The surface we are looking at belongs to an HTH MarR-type domain-containing protein from Actinomycetes. It is made mostly of helices and the loops beside them, with small nonpolar side chains lying among tyrosines and acidic residues. The binder covering it is a nanobody.

Here is the target sequence: MTNTPADEAPRWLDEEERRAWLGLVGIMRRLEQALDTQLRGEGLTHFEYGVMAALSESPQRELRMSALAAYAEGSLSRLSQVVARLERKGYVHRRPDPADGRYTLATLTDEGYAKIVSAAPGHVAEVRRLVFDPLTKAQVRQLGHIGQRILHTIAPDHGDGVHRTDPSR

And here is the starting nanobody: QVQLQESGGGLVQAGGSLRLSCAASGSTSSGMTVGWYRQAPGKQRELVAVILAGETSYADSVKGRFTISRDNAKNTVYLQMDSLRPEDTAVYYCNARYFFLLGPPYWGQGTQVTVSS

Co-folded model of the target and the binder:
């Protein structure tokens, strides 16, 4: 009996874990591109769509750039480049926050609002087609649980985002 | 499905304060925008405060007077309303929506806030 490097071998993923991992990686690498492809018919990228969606659901259709970066899950640098493109398209406008000039506000124009409202139903239909139509109801529920558990491990301090100030007692 | 229940409305004198609560049932906290709308008689419903991806945002008419917050452990969203004015009189609605406009908004039944002069 030879008991050598194998006793100290890494805890390799088993066959089911490897298959699941490869599925997850395949989705990670391809889903964004598929959503971009659908939104290209609207003249938008998926990231641009997310920016406009966030603004459309905000008071005065306006948010600080930091809030947009958090919503879109992108860097401030990437966001600035995207917002510049949206400005050139006439969908977004930027200005210093009049309440605190250290911050920049992005505002969705009337043209941008009309665009995101018209684009949203087709985008929802594509998400359903790509991800949920192939799944059973049980698989959809488990995917929700799986996603939540894994994200909690990856970003345990990334709760729901706002540091709460309890307004009572 | 998400169900929203507001409470805390009432009658208050100008300059006073109220705290509205919105209790959510169902799995609501992750991936949703939550906020407060109000509608005065004969007026359109307006968004007054929102929490989006951990950031708060307010309508100009309420900045500095209203504070939105969220308690994830209680699955509850609050609107602290200070320095109330008669023009704040409205039915206040809690609202939630999944990010990216992935579905219709969810609304509470509304709670009346009346500010007397």
């Amino acid at each position: 009996m030879t008991n050598t490097p194998a006793d100290e071998a890494p805890r390799w993923l088993d066959e089911e874990e490897r298959r699941a991992w490869l599925g997850l990686v395949g989705i990670m690498r391809r889903l964004e591109q598929a959503l971009d492809t659908q939104l290209r018919g609207e003249g938008l990228t998926h990231f641009e769509y997310g920016v406009m969606a966030a603004l459309s659901e905000s008071p005065q259709r306006e948010l600080r750039m930091s809030a947009l970066a958090a919503y879109a899950e992108g860097s401030l640098s990437r966001l600035s480049q995207v917002v510049a493109r949206l400005e050139r398209k006439g969908y977004v406008h930027r200005r210093p926050d009049p309440a605190d000039g250290r911050y920049t506000l992005a505002t969705l124009t009337d043209e941008g609002y009309a665009k995101i409202v018209s684009a949203a139903p087709g985008h929802v239909a594509e998400v359903r087609r790509l991800v949920f139509d192939p799944l059973t109801k049980a698989q959809v529920r488990q995917l929700g649980h799986i996603g939540q558990r894994i994200l909690h491990t990856i970003a345990p301090d990334h709760g729901d985002g706002v540091h709460r100030t309890d307004p009572s007692r | 499905q998400v169900q929203l229940q507001e409470s805390g409305g009432g009658l208050v004198q100008a300059g006073g304060s109220l705290r509205l609560s919105c209790a959510a049932s169902g799995s609501t906290s992750s991936g949703m925008t939550v906020g407060w709308y109000r509608q005065a008689p004969g007026k359109q419903r307006e968004l007054v405060a929102v929490i989006l991806a951990g950031e708060t945002s307010y309508a100009d008419s309420v900045k500095g007077r209203f504070t939105i917050s969220r308690d994830n452990a209680k699955n509850t969203v609050y609107l602290q309303m200070d320095s109330l004015r008669p023009e704040d009189t409205a039915v206040y609605y809690c609202n939630a929506r999944y990010f990216f406009l992935l579905g219709p908004p969810y609304w509470g039944q509304g709670t009346q806030v009346t500010v007397s002069s």

Every structure and binding effect you will meet is computed, not measured. Residues are numbered sequentially along each chain, without an antibody numbering scheme.

At the start, the binder's framework residue L47 and CDR2 residue V50 rest on the target loop around P59. Further along CDR2, L52, A53 and E55 cover the region around target A67 and Y71. In CDR3, R97 forms a salt bridge with target E57, F99 and F100 meet target Y71, and L101 lies against target A53, E57 and A120. Each trial makes replacements in the best design so far, which we call the parent sequence.

## Trial 1

We begin with V50F/G54D in CDR2, and the predicted effect is strongly negative. In the parent sequence, V50 sits against target P59, while G54 grazes target G161. The variant cannot be placed reliably, so we have no new contacts to read. A phenyl ring may crowd the proline, though the added charge could also matter.

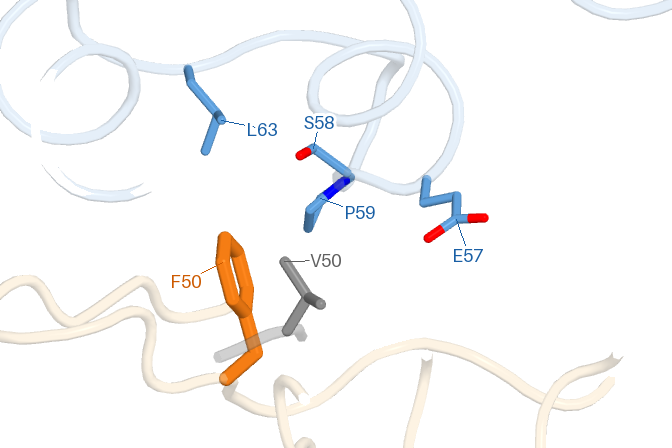
V50F near target E57, S58, P59 and L63, with the old side chain gray, the new one orange and target residues blue. Throughout, dashed lines are the polar contacts of just the one model drawn; the text counts only contacts that most of the models share.

## Trial 2

T56H/L101M has a negative predicted effect. Methionine at 101 keeps target A120 but trades A53 and E57 for I116 and V117, while H56 in CDR2 only brushes target T165. Binder T33 gains a hydrogen bond to E57, yet CDR2 loses packing on target L63 and A70. Perhaps branched leucine fits this spot better than flexible methionine.

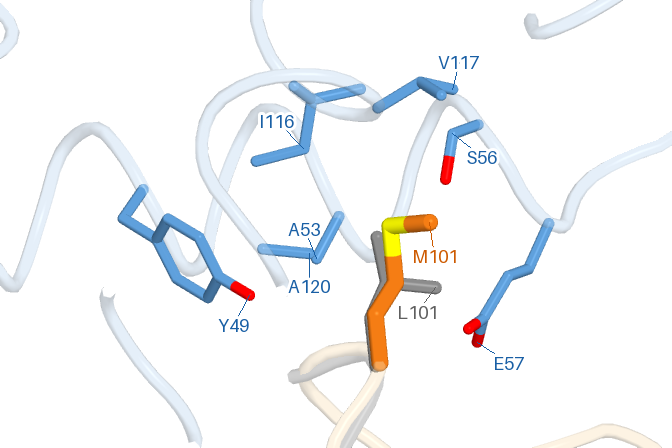
L101M among target A53, E57, I116, V117 and A120.

## Trial 3

For I51L/G54T, the predicted effect is neutral, and we keep the parent sequence. Within CDR2, position 51 has no lasting contact either way. T54 now reaches target R164, but binder A53 lets go of target A70 and Y71, so gain and loss may cancel.

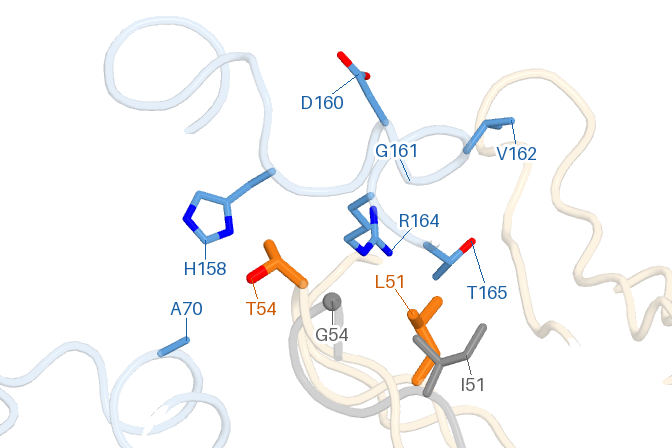
I51L/G54T with target A70, G161 and R164.

## Trial 4

Now take R97F/L101F in CDR3: the predicted effect is sharply negative. No dependable complex emerges. Phenylalanine cannot reproduce the salt bridge from R97 to target E57, and it may be too bulky for leucine's place against target A53 and A120. Either could be responsible.

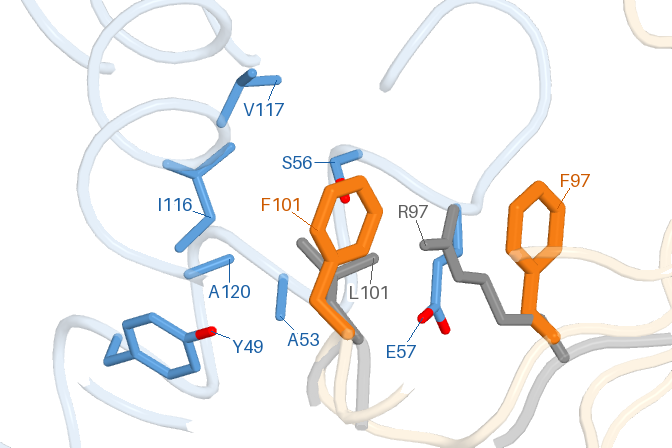
R97F/L101F beside target A53, S56, E57 and A120.

## Trial 5

E55Y/L102R gives a large negative predicted effect. In the parent sequence, E55 leans on target A67, and L102 in CDR3 skims target V124 and V127. The variant's position is uncertain, but a charged arginine would plausibly be unwelcome beside those valines.

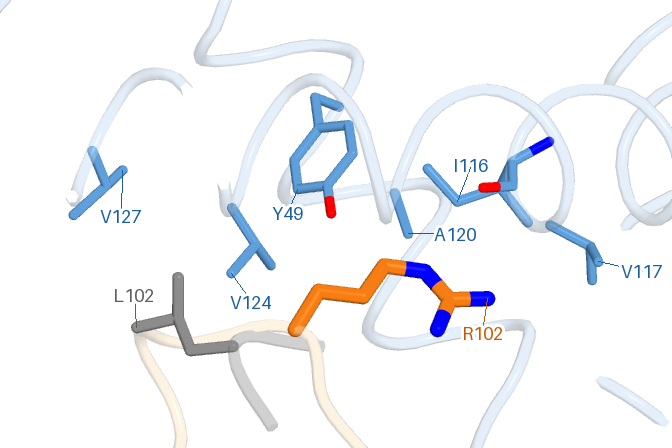
L102R, laid onto the parent sequence's pose, near target A120, V124 and V127.

## Trial 6

With S29F/L52N, the predicted effect is strongly negative. S29 in CDR1 has no stable partner, whereas L52 lies against target A54, L63 and Y71. Polar asparagine probably suits that nonpolar patch poorly, although we have no trustworthy model of the variant to check.

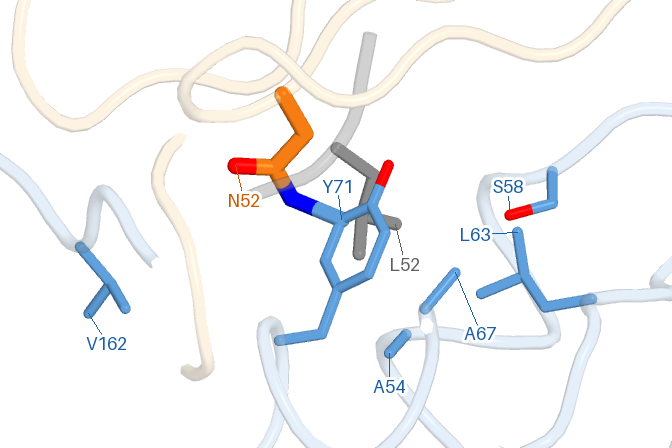
L52N facing target A54, L63, A67 and Y71.

## Trial 7

Next comes L101A/L102T, whose predicted effect is heavily negative. Both CDR3 leucines become smaller, and the nanobody finds no convincing placement. The likely cost is the nonpolar surface that covers target A53 and A120 and extends toward V124.

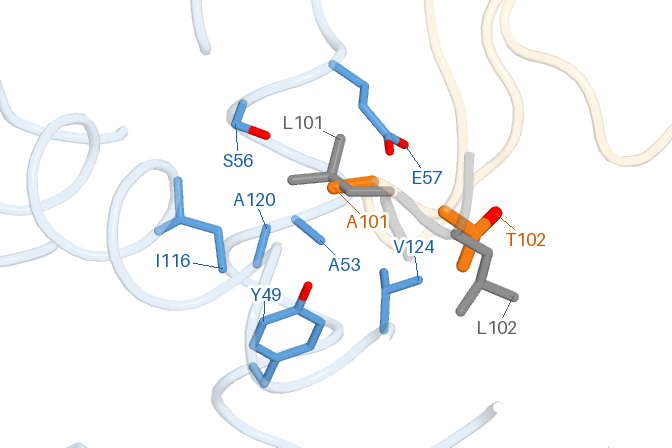
L101A/L102T with target A53, E57, A120 and V124.

## Trial 8

The predicted effect of V50H/T56V is strongly negative. The new contacts cannot be resolved, but of the old residues only V50 has a steady partner, target P59. As in trial 1, a ring replaces valine, which suggests there is little spare room against that loop.

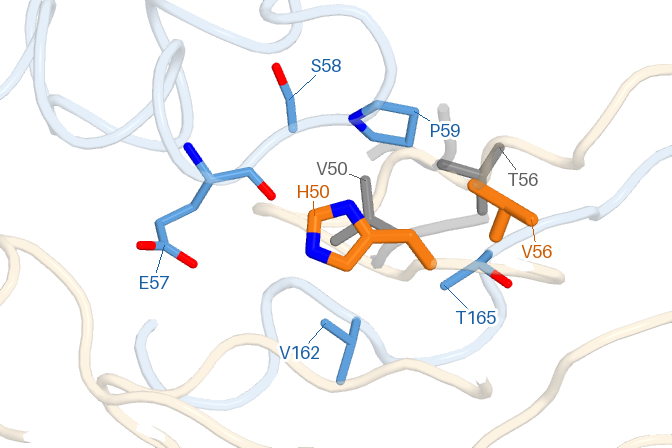
V50H/T56V near target S58, P59 and T165.

## Trial 9

When we try T33V/F99L, the predicted effect is negative. T33 in CDR1 lightly touches target E57 and Y71, and F99 presses on that same tyrosine. The pair removes a hydroxyl and an aromatic ring, but without a reliable structure the contacts do not explain the result.

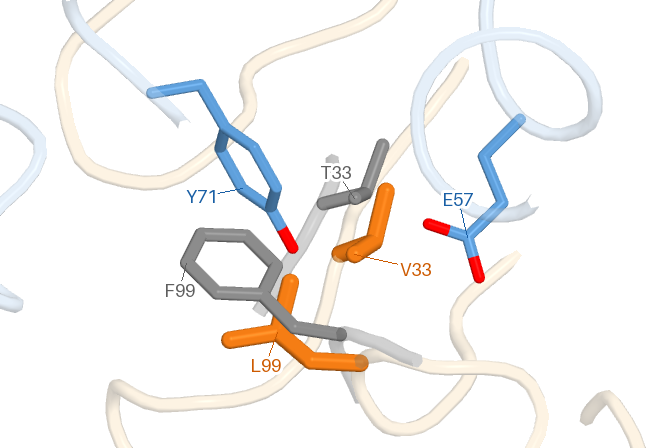
T33V/F99L beside target E57 and Y71.

## Trial 10

For S29R/F100I, we get a large negative predicted effect. F100 lies across target Y49, G50 and Y71, with backbone hydrogen bonds to the tyrosines. Isoleucine branches close to the backbone and might disturb both packing and bonding. The variant's placement is unclear, however, and R29 may contribute.

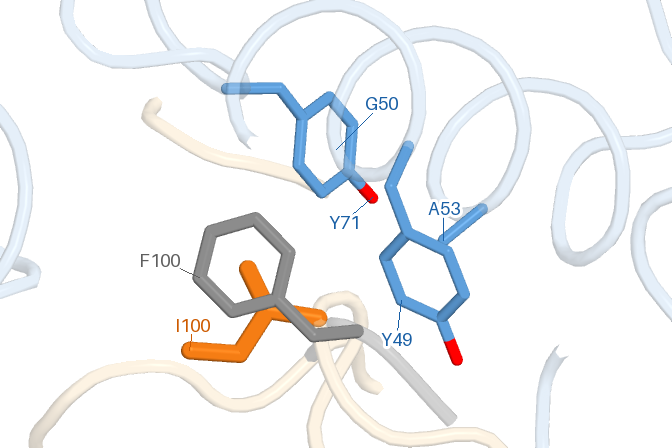
F100I among target Y49, G50, A53 and Y71.

## Trial 11

S29A/S57A is essentially neutral in its predicted effect, and is not carried forward. Position 29 still lacks a steady contact, and binder position 57 in CDR2 still only grazes target P59 and L63. Other contacts rearrange, including loss of the F100 hydrogen bond to target Y71. Neither serine hydroxyl appears essential.

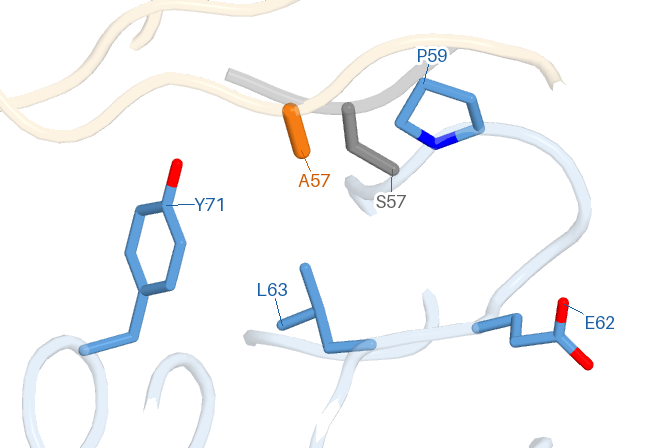
Binder S57A near target P59, E62, L63 and Y71.

## Trial 12

With E55F/F99M, the predicted effect is positive, and this becomes the parent sequence. Position 55 moves its packing from target A67 to A70, while M99 keeps the contact with target Y71. An uncharged ring may suit these alanines better than a carboxylate, though we cannot divide the credit. It also hints that the trouble in trial 5 lies with L102R more than with the aromatic at 55.

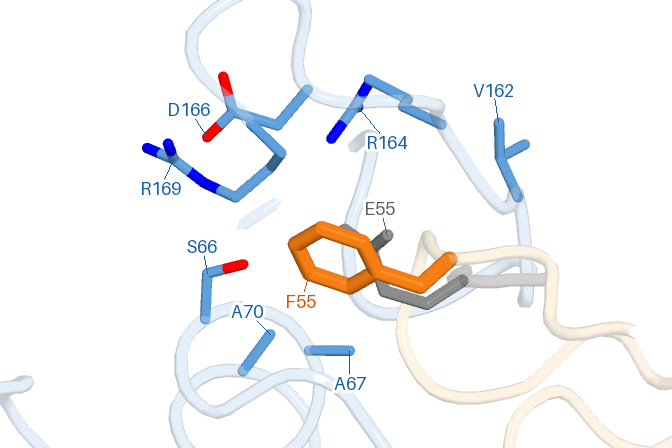
E55F alongside target S66, A67, A70 and R164.

## Trial 13

V50P/L102Q has a strongly negative predicted effect. The parent sequence has V50 on target P59 and L102 just reaching target V124; the variant has no well-defined position. Proline removes a backbone hydrogen-bond donor and may distort the binder's strand, while glutamine brings a polar group to a nonpolar edge.

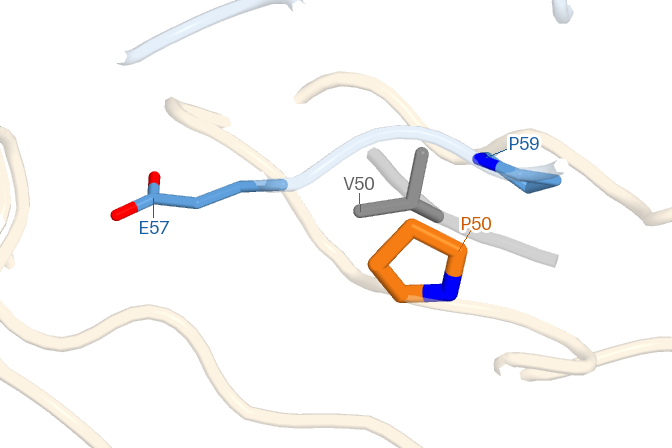
V50P next to target E57 and P59.

## Trial 14

We turn to A53I/L101V, and the predicted effect is negative. Binder residue 53 leaves target Y71 for H158. Valine at 101 touches target A53 and A120, but loses the leucine's contacts with E57 and I116. It may simply be too short to span the site.

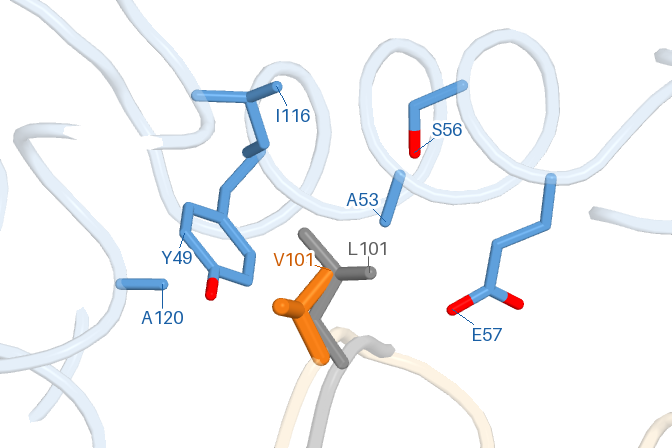
L101V among target A53, E57, I116 and A120.

## Trial 15

In L101V/L102I, the predicted effect is strongly negative. Valine at 101 still allows a modelled complex in trial 14, but here no reliable one forms. That points toward L102I. Although L102 hardly meets target V124, its shape may help to hold CDR3 in place.

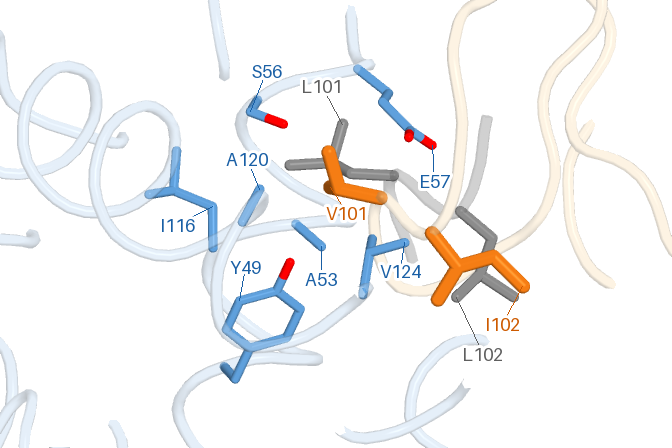
L101V/L102I with target A53, I116, A120 and V124.

## Trial 16

Moving to CDR1, S30W/T33L has a positive predicted effect, and both replacements join the parent sequence. Where serine meets target G159, tryptophan spreads over Q148, L151 and H158. Position 33, lacking a steady partner just before, now rests on target Y71.

CDR3 adjusts too: F100 gains target A53 and the L101 backbone bonds to target E57, while R97 loses its packing there. Binder A53 also leaves Y71. The larger CDR1 side chains plausibly help by burying more surface, though neither is tested alone.

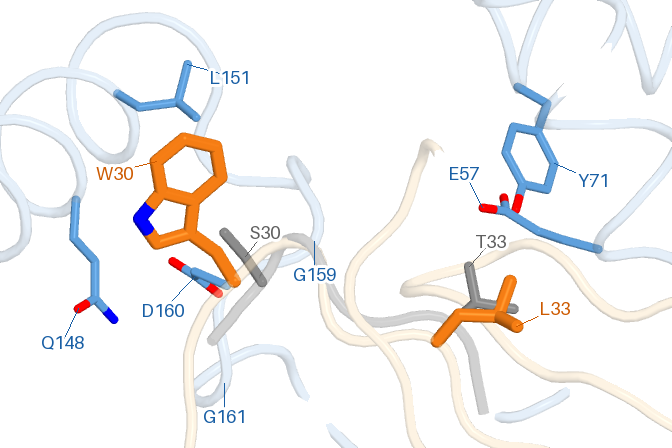
S30W/T33L with target E57, Y71, Q148, L151 and G159.

## Trial 17

The predicted effect of L52Y/M99R is positive, so we carry both forward. Y52 keeps leucine's contact with target Y71. R99 also lies against Y71, and adds a hydrogen bond to its backbone and a salt bridge to target E73. Arginine seems well suited here, with a stem that packs and a tip that pairs with an acid. But the whole nanobody shifts, and R97 settles back on target E57, so the benefit may be shared.

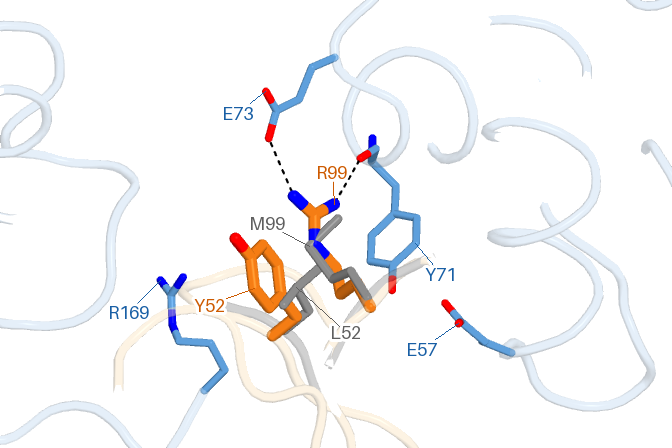
L52Y/M99R near target E57, Y71 and E73.

## Trial 18

For F100Q/L101E, the predicted effect is negative, and the parent sequence stands. Q100 makes backbone hydrogen bonds to target Y49 and E57, and E101 bonds to target S56. However, their packing on target G50, A53, I116 and A120 disappears, and E101 puts a negative charge beside E57. The new hydrogen bonds apparently do not repay those costs.

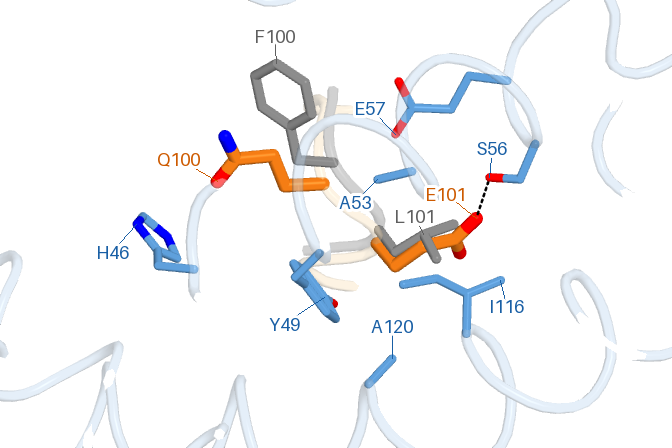
F100Q/L101E among target Y49, A53, S56, E57 and A120.

## The design and its target

The best design is the one from trial 17, carrying S30W/T33L/L52Y/E55F/F99R. Relative to the start, the predicted effect is strongly positive, and the interface is modelled with confidence.

Here is its sequence: QVQLQESGGGLVQAGGSLRLSCAASGSTSWGMLVGWYRQAPGKQRELVAVIYAGFTSYADSVKGRFTISRDNAKNTVYLQMDSLRPEDTAVYYCNARYRFLLGPPYWGQGTQVTVSS

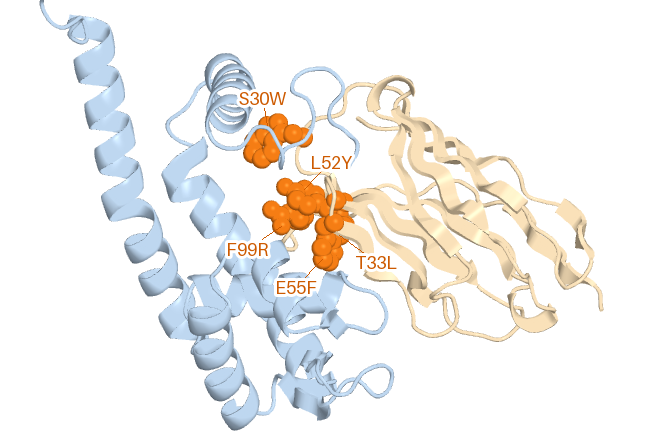
The final complex, with the target pale blue, the binder pale orange and side chains that differ from the start as orange spheres.

So what does this target want? Remember that replacements come in pairs, which makes each preference an inference. In CDR3, the predictions favor phenylalanine at 100 over target G50 and A53, and leucine at 101 reaching I116 and A120. Their backbones bond to target E57, with binder R97 packed against it. They also favor keeping L102, since every pair that changes it has a strongly negative predicted effect.

Around target Y71, the predictions favor aromatics at binder 52 and 55, the latter now also covering target L63 and A67, and an arginine at 99 that reaches target E73. In CDR1 they favor larger hydrophobic residues, with W30 ending up on target Q148 and D160, and L33 on E57. Against target P59, they favor a compact valine at 50, supported by binder L47.

Finally, the predictions argue against rings or proline at 50, a small polar residue at 52, resizing the leucine at 101, and trading the nonpolar tip of CDR3 for polar side chains, particularly an acid beside target E57.